# Shaping a minibinder for a DUF2007 domain-containing protein

The target is a DUF2007 domain-containing protein from Bacteroidaceae, possibly a single domain of it. Its site is a mostly helical surface with both hydrophobic and charged side chains.

Target sequence: MEENVFESLVEVFRGNLWEAELIKGLLESAGVESMIKDETLSAVTSPYANMGGNVLVLVNKEEEVYAKEVVARRSV

Starting 72-residue minibinder: DEEQARELLAMVDRMAAGELSLDELRHAYRTFVGFVRRQSRAMRDPEERRRFRAIAGRVEERFRRHIAEKAQ

A model of the two together, with the target as the first chain:
Amino acid sequence: MEENVFESLVEVFRGNLWEAELIKGLLESAGVESMIKDETLSAVTSPYANMGGNVLVLVNKEEEVYAKEVVARRSV
Amino acid sequence: DEEQARELLAMVDRMAAGELSLDELRHAYRTFVGFVRRQSRAMRDPEERRRFRAIAGRVEERFRRHIAEKAQ
Repeated sequence: MEENVFESLVEVFRGNLWEAELIKGLLESAGVESMIKDETLSAVTSPYANMGGNVLVLVNKEEEVYAKEVVARRSV
Repeated sequence: DEEQARELLAMVDRMAAGELSLDELRHAYRTFVGFVRRQSRAMRDPEERRRFRAIAGRVEERFRRHIAEKAQ
């Protein structure tokens, strides 16, 4: 069961890579494991390789509601 | 490039002003430093790498200031 934690992934945040890394750190501090998925064509070939502006933070579907609450809880 | 830096600094300021504890803020900082190191190593263009590091340095300094202030 534990090994299938990332089999049903859902998006809880989308932005540039800098933002995604900050959100991942926030989720980790709240005990939520997350994965970053860069949906740009190629991070190596873009003018700002890591700045595609279409980077996802994914969590297990089972944690979607809590993760979205954690993301929203950061001071806006 | 400057707009991006402003957005990142504003996000760090909001994180520091929010509900994060000192330990959580320190963790976010370490995660960011790790990200900067990985991305800097992946960049082949020296000019792009230099601009990236300049933005990263400003964000890291802002993190450190918030961490120091919250620790007091």

All structures and binding outcomes here are computational estimates, and none has been measured. Each design makes swaps in the current lead, the best binder so far. At first that is the starting sequence, which the model cannot place reliably on the target, so its contacts are unknown.

## R14P and F35K

What happens when binder R14 in helix 1 becomes proline and F35 in helix 2 becomes lysine?

The design ranks lower, and its placement stays uncertain. Proline can disrupt a helix and lysine puts a charge where a hydrophobic ring was, so either swap could be responsible.

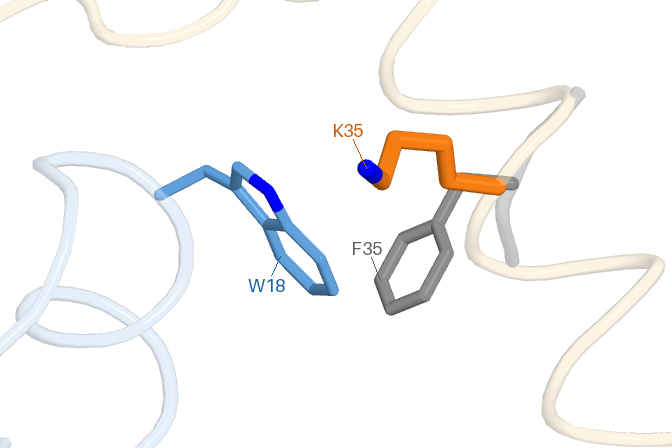
F35K near target W18, with the old binder laid onto the new pose, the old side chain gray, the new one orange and target residues blue. Throughout, dashed lines are the polar contacts of just the one model drawn; the description keeps to bonds found in a majority of the models.

## E24T

Does it matter if binder E24, in helix 2, trades its negative charge for a small, neutral threonine?

Predicted binding is about the same, and the swap is not kept. There is still no dependable pose to interpret.

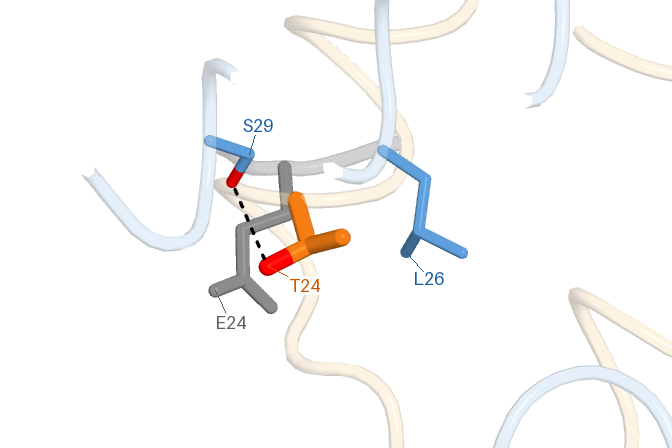
E24T with target L26 and S29.

## F32R

How does arginine fare in place of the aromatic F32 in binder helix 2?

This design is less likely to bind, by the model. No reliable contacts explain why, though the charge may spoil a hydrophobic face.

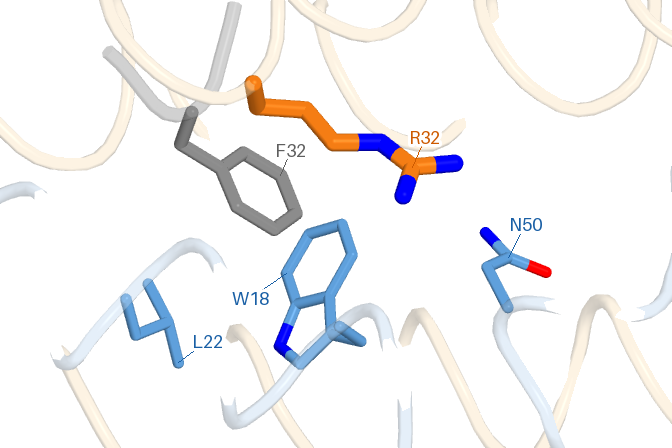
F32R with target W18, L22 and N50.

## F63V

What follows from shrinking F63, in binder helix 3, to valine?

The ranking hardly moves, the pose remains unsettled, and the current lead stays. A smaller hydrophobic side chain seems tolerable here.

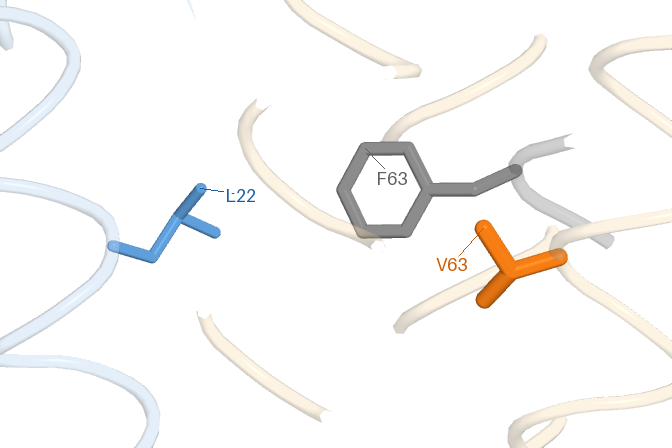
F63V beside target L22.

## I55R

What if the hydrophobic I55, also in binder helix 3, becomes arginine?

The swap is predicted to impair binding. A nonpolar residue may suit this position better, but neither version docks clearly enough to show why.

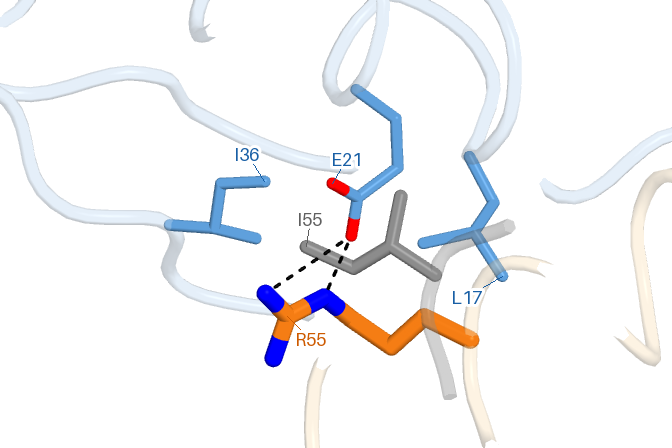
I55R with target L17, E21 and I36, the old binder laid onto the new pose.

## H27R and A56Y

How does the binder respond to arginine for H27 in helix 2, together with tyrosine for A56 in helix 3?

The pair ranks lower than the current lead and yields no trustworthy pose. Tyrosine may crowd its neighbors, but its effect cannot be separated from that of arginine.

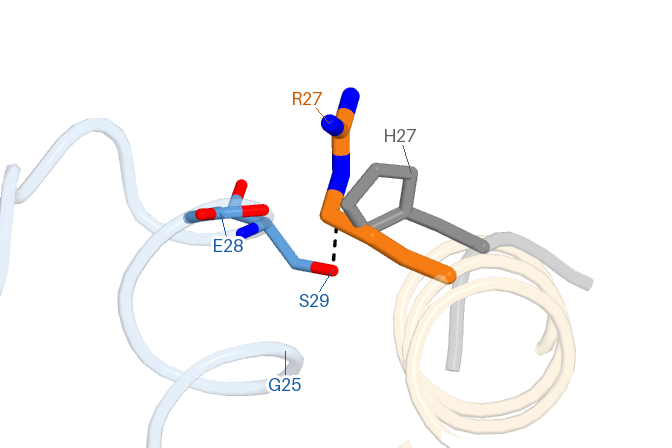
H27R with target G25, E28 and S29.

## F52R

What does arginine do in place of F52 in binder helix 3?

The design ranks about level with the current lead, so F52 stays. The model does now place R52 against target W18, with a hydrogen bond to target N50. Plausible new contacts need not mean better predicted binding.

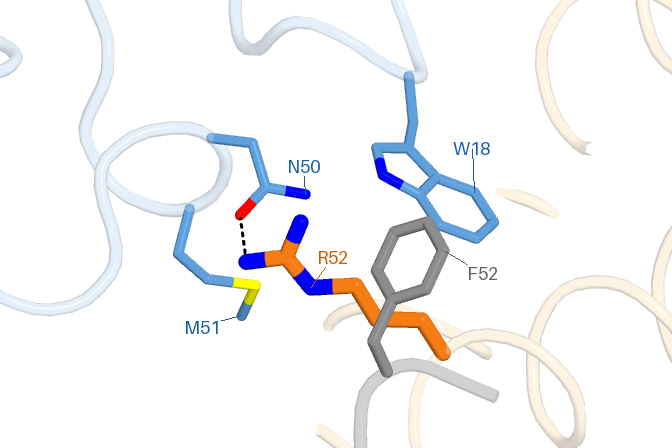
F52R with target W18, N50 and M51.

## F35A

What is the effect of trimming binder F35 to alanine, with nothing else changed?

Binding is predicted to weaken, and the pose is unresolved. Since alanine suits helices well, the missing ring is a likelier cause than a damaged helix.

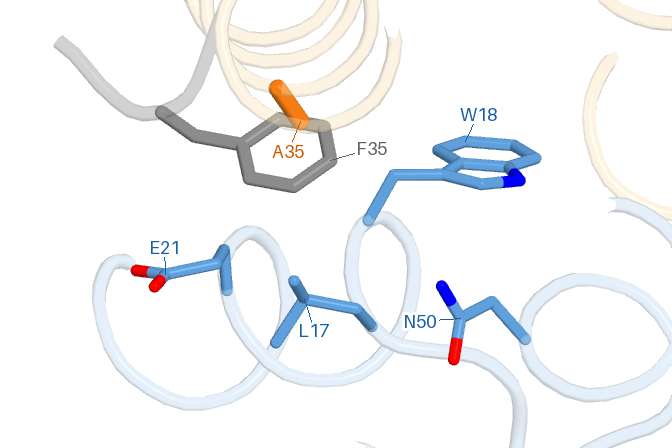
F35A with target L17, W18, E21 and N50.

## S21T

Binder S21 lies in the loop between helices 1 and 2. What comes of adding a methyl group to make it threonine?

The design is far more likely to bind, by the model, and becomes the current lead. It has a credible pose, yet T21 makes no lasting contact with the target. The effect may be indirect, with threonine steadying the loop and the start of helix 2.

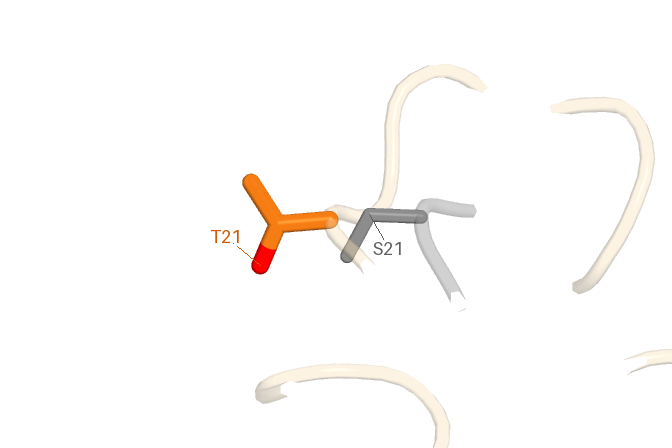
S21T, with no target residue close enough to be drawn.

## A28V

In the current lead, A28 in binder helix 2 just grazes target G25. How does the larger valine compare?

It ranks higher, and A28V is carried forward with S21T. V28 lightly brushes target L22, G25, L26 and S29. Glycine has no side chain, so valine probably helps fill a shallow hollow on the target helix.

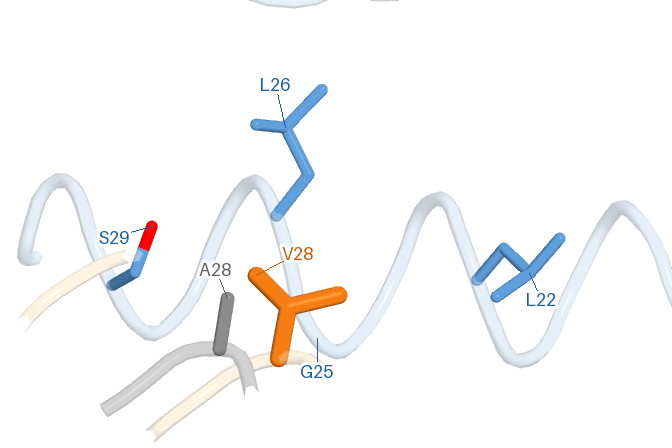
A28V with target L22, G25, L26 and S29.

## A56V

Binder A56, in helix 3, rests against target W18. What does the same alanine-to-valine swap do here?

It is predicted to weaken binding greatly and is dropped. V56 still meets W18, but contacts change elsewhere. Binder E19 and V28 settle against target R73 and L26, respectively, and binder E48 hydrogen-bonds to target S46, while binder R14 loses target V76. There may be little room beside the tryptophan, so that extra bulk disturbs the wider fit. That would also agree with the design containing A56Y.

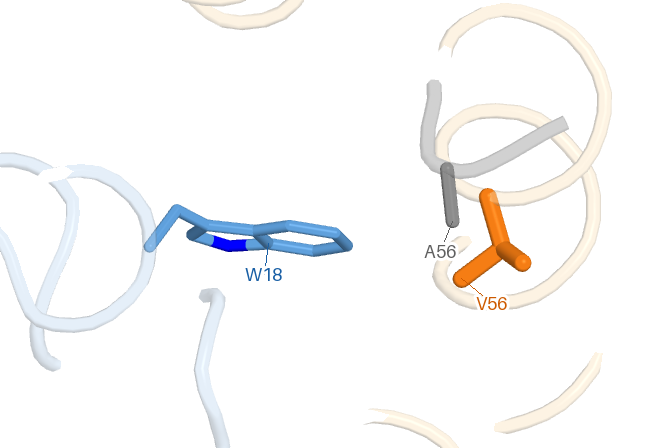
A56V beside target W18.

## L8Y and M11T

In binder helix 1, L8 touches target W18, and M11 lies across target E19, L22 and I23. What if they become tyrosine and threonine?

The design ranks far lower. Y8 reaches target N16 as well as W18, but T11 keeps only L22. The pose shifts, and binder R14 leaves target V76. Binder E19 gains a backbone hydrogen bond and E24 a salt bridge, both with target R73, while binder H27 meets target G25. Losing methionine's reach may outweigh these gains, though tyrosine's bulk could also be the cause.

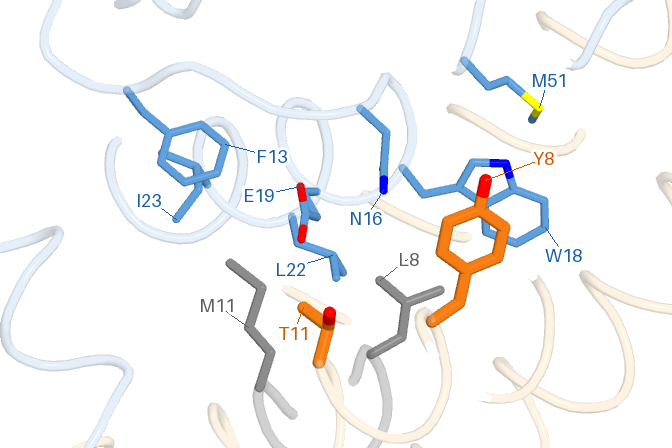
L8Y and M11T with target residues including N16, W18, E19, L22 and I23.

## A42Y

Binder A42, in helix 2, has no consistent partner on the target. Does a tyrosine change anything?

Predicted binding is essentially unchanged, and A42 is retained. Y42 only skims target P47, which suggests a position at the fringe of the interface.

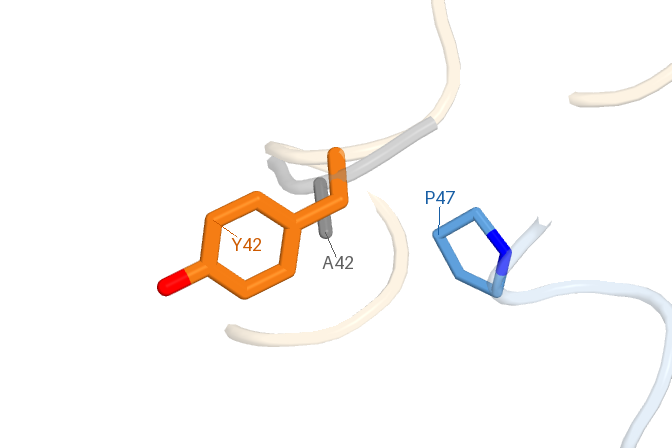
A42Y near target P47.

## F35I

In the current lead, binder F35 nestles against target L17, W18 and E21. How does isoleucine perform there?

By the model, this design is much less likely to bind, and it no longer docks in a definite way. Together with F35A and the pair containing F35K, this suggests that the position needs a broad, flat ring and that hydrophobicity alone is not enough.

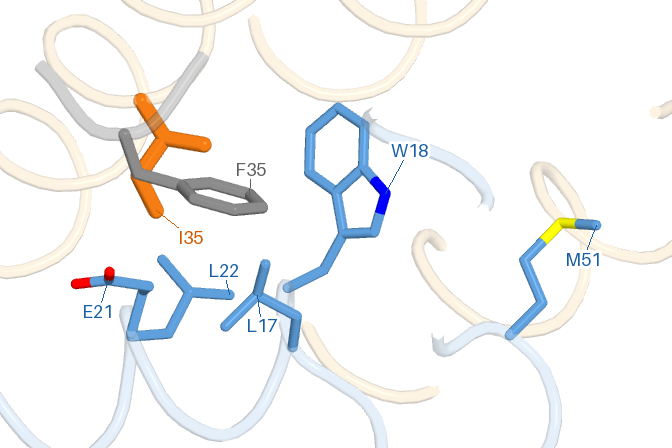
F35I with target L17, W18, E21, L22 and M51.

## E19D and E24F

Binder E19, in the loop, forms a salt bridge with target R73, and binder E24 leans on target S29. What happens with aspartate and phenylalanine in their places?

The swaps are predicted to impair binding severely, and the pose becomes unreliable. Aspartate may be too short for the salt bridge, or phenylalanine too bulky beside S29. The neutral E24T result hints that charge at position 24 matters little, although it comes from an earlier lead.

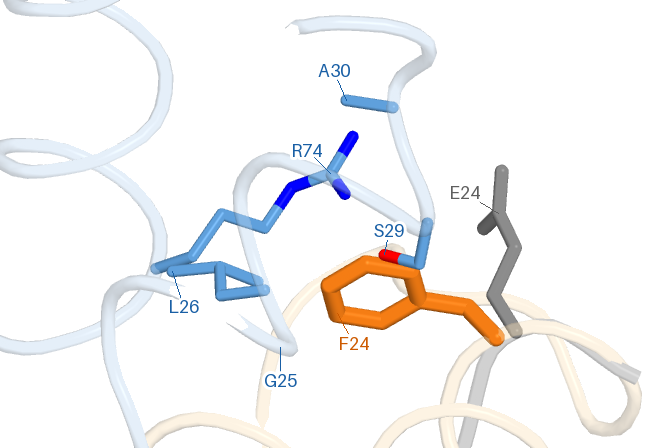
E24F with target G25, L26, S29, A30 and R74, the variant laid onto the earlier design's pose.

## L22V and T31S

In binder helix 2, L22 makes no persistent target contact, while T31 sits against target G25. What results from shortening both, to valine and serine?

The pair is predicted to improve binding, and both swaps are kept. V22 still has no regular target partner, while S31 lightly touches target E21, G25 and E28. Serine may let the helices fit more comfortably, or valine may adjust the binder's own packing. Neither can be credited alone.

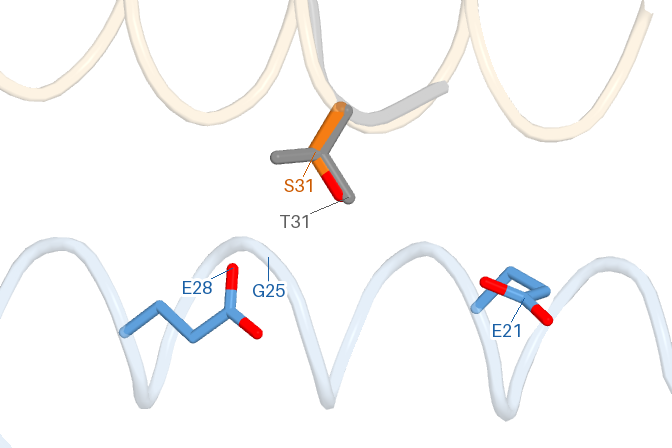
T31S with target E21, G25 and E28.

## What this target wants from a binder

The best design overall carries S21T, L22V, A28V and T31S. It ranks far higher than the start, and its interface is predicted with confidence.

Final sequence: DEEQARELLAMVDRMAAGELTVDELRHVYRSFVGFVRRQSRAMRDPEERRRFRAIAGRVEERFRRHIAEKAQ

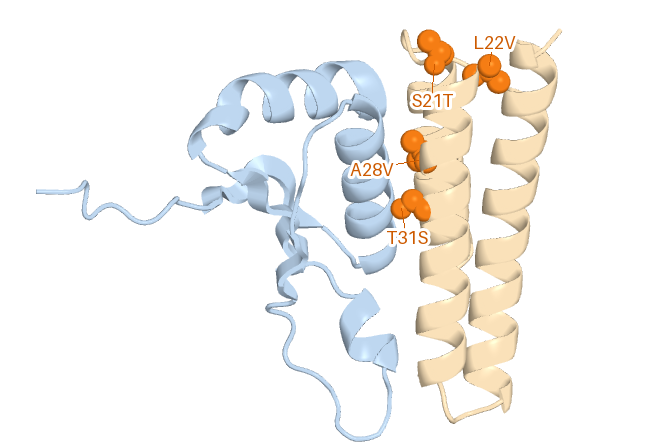
The final complex, with the target pale blue, the binder pale orange and side chains that differ from the start as orange spheres.

The predictions favor a largely hydrophobic pocket around target W18, formed by binder L8, F32, F35, F52, I55 and A56, with Q4 adding a hydrogen bond. The clearest preferences are an aromatic ring at position 35 and a very small side chain at 56. Alongside, binder M11, M15 and L20 cover the nonpolar strip of target L22, I23 and L26.

Opposite target G25, the model favors a compact valine at binder position 28, and serine at 31 when paired with V22. Polar contacts complete the interface: binder R38 forms a salt bridge with target E21, and binder R14 hydrogen-bonds to the backbone of target S75. Threonine at binder position 21 brings a large predicted gain without steady target contact, so the loop deserves attention too.

The predictions argue against arginine at binder positions 32 and 55, added bulk at 56 and loss of the ring at 35. They also disfavor L8Y with M11T, and E19D with E24F, though only as pairs. Positions 42, 52 and 63 tolerate the swaps tried, with no predicted gain.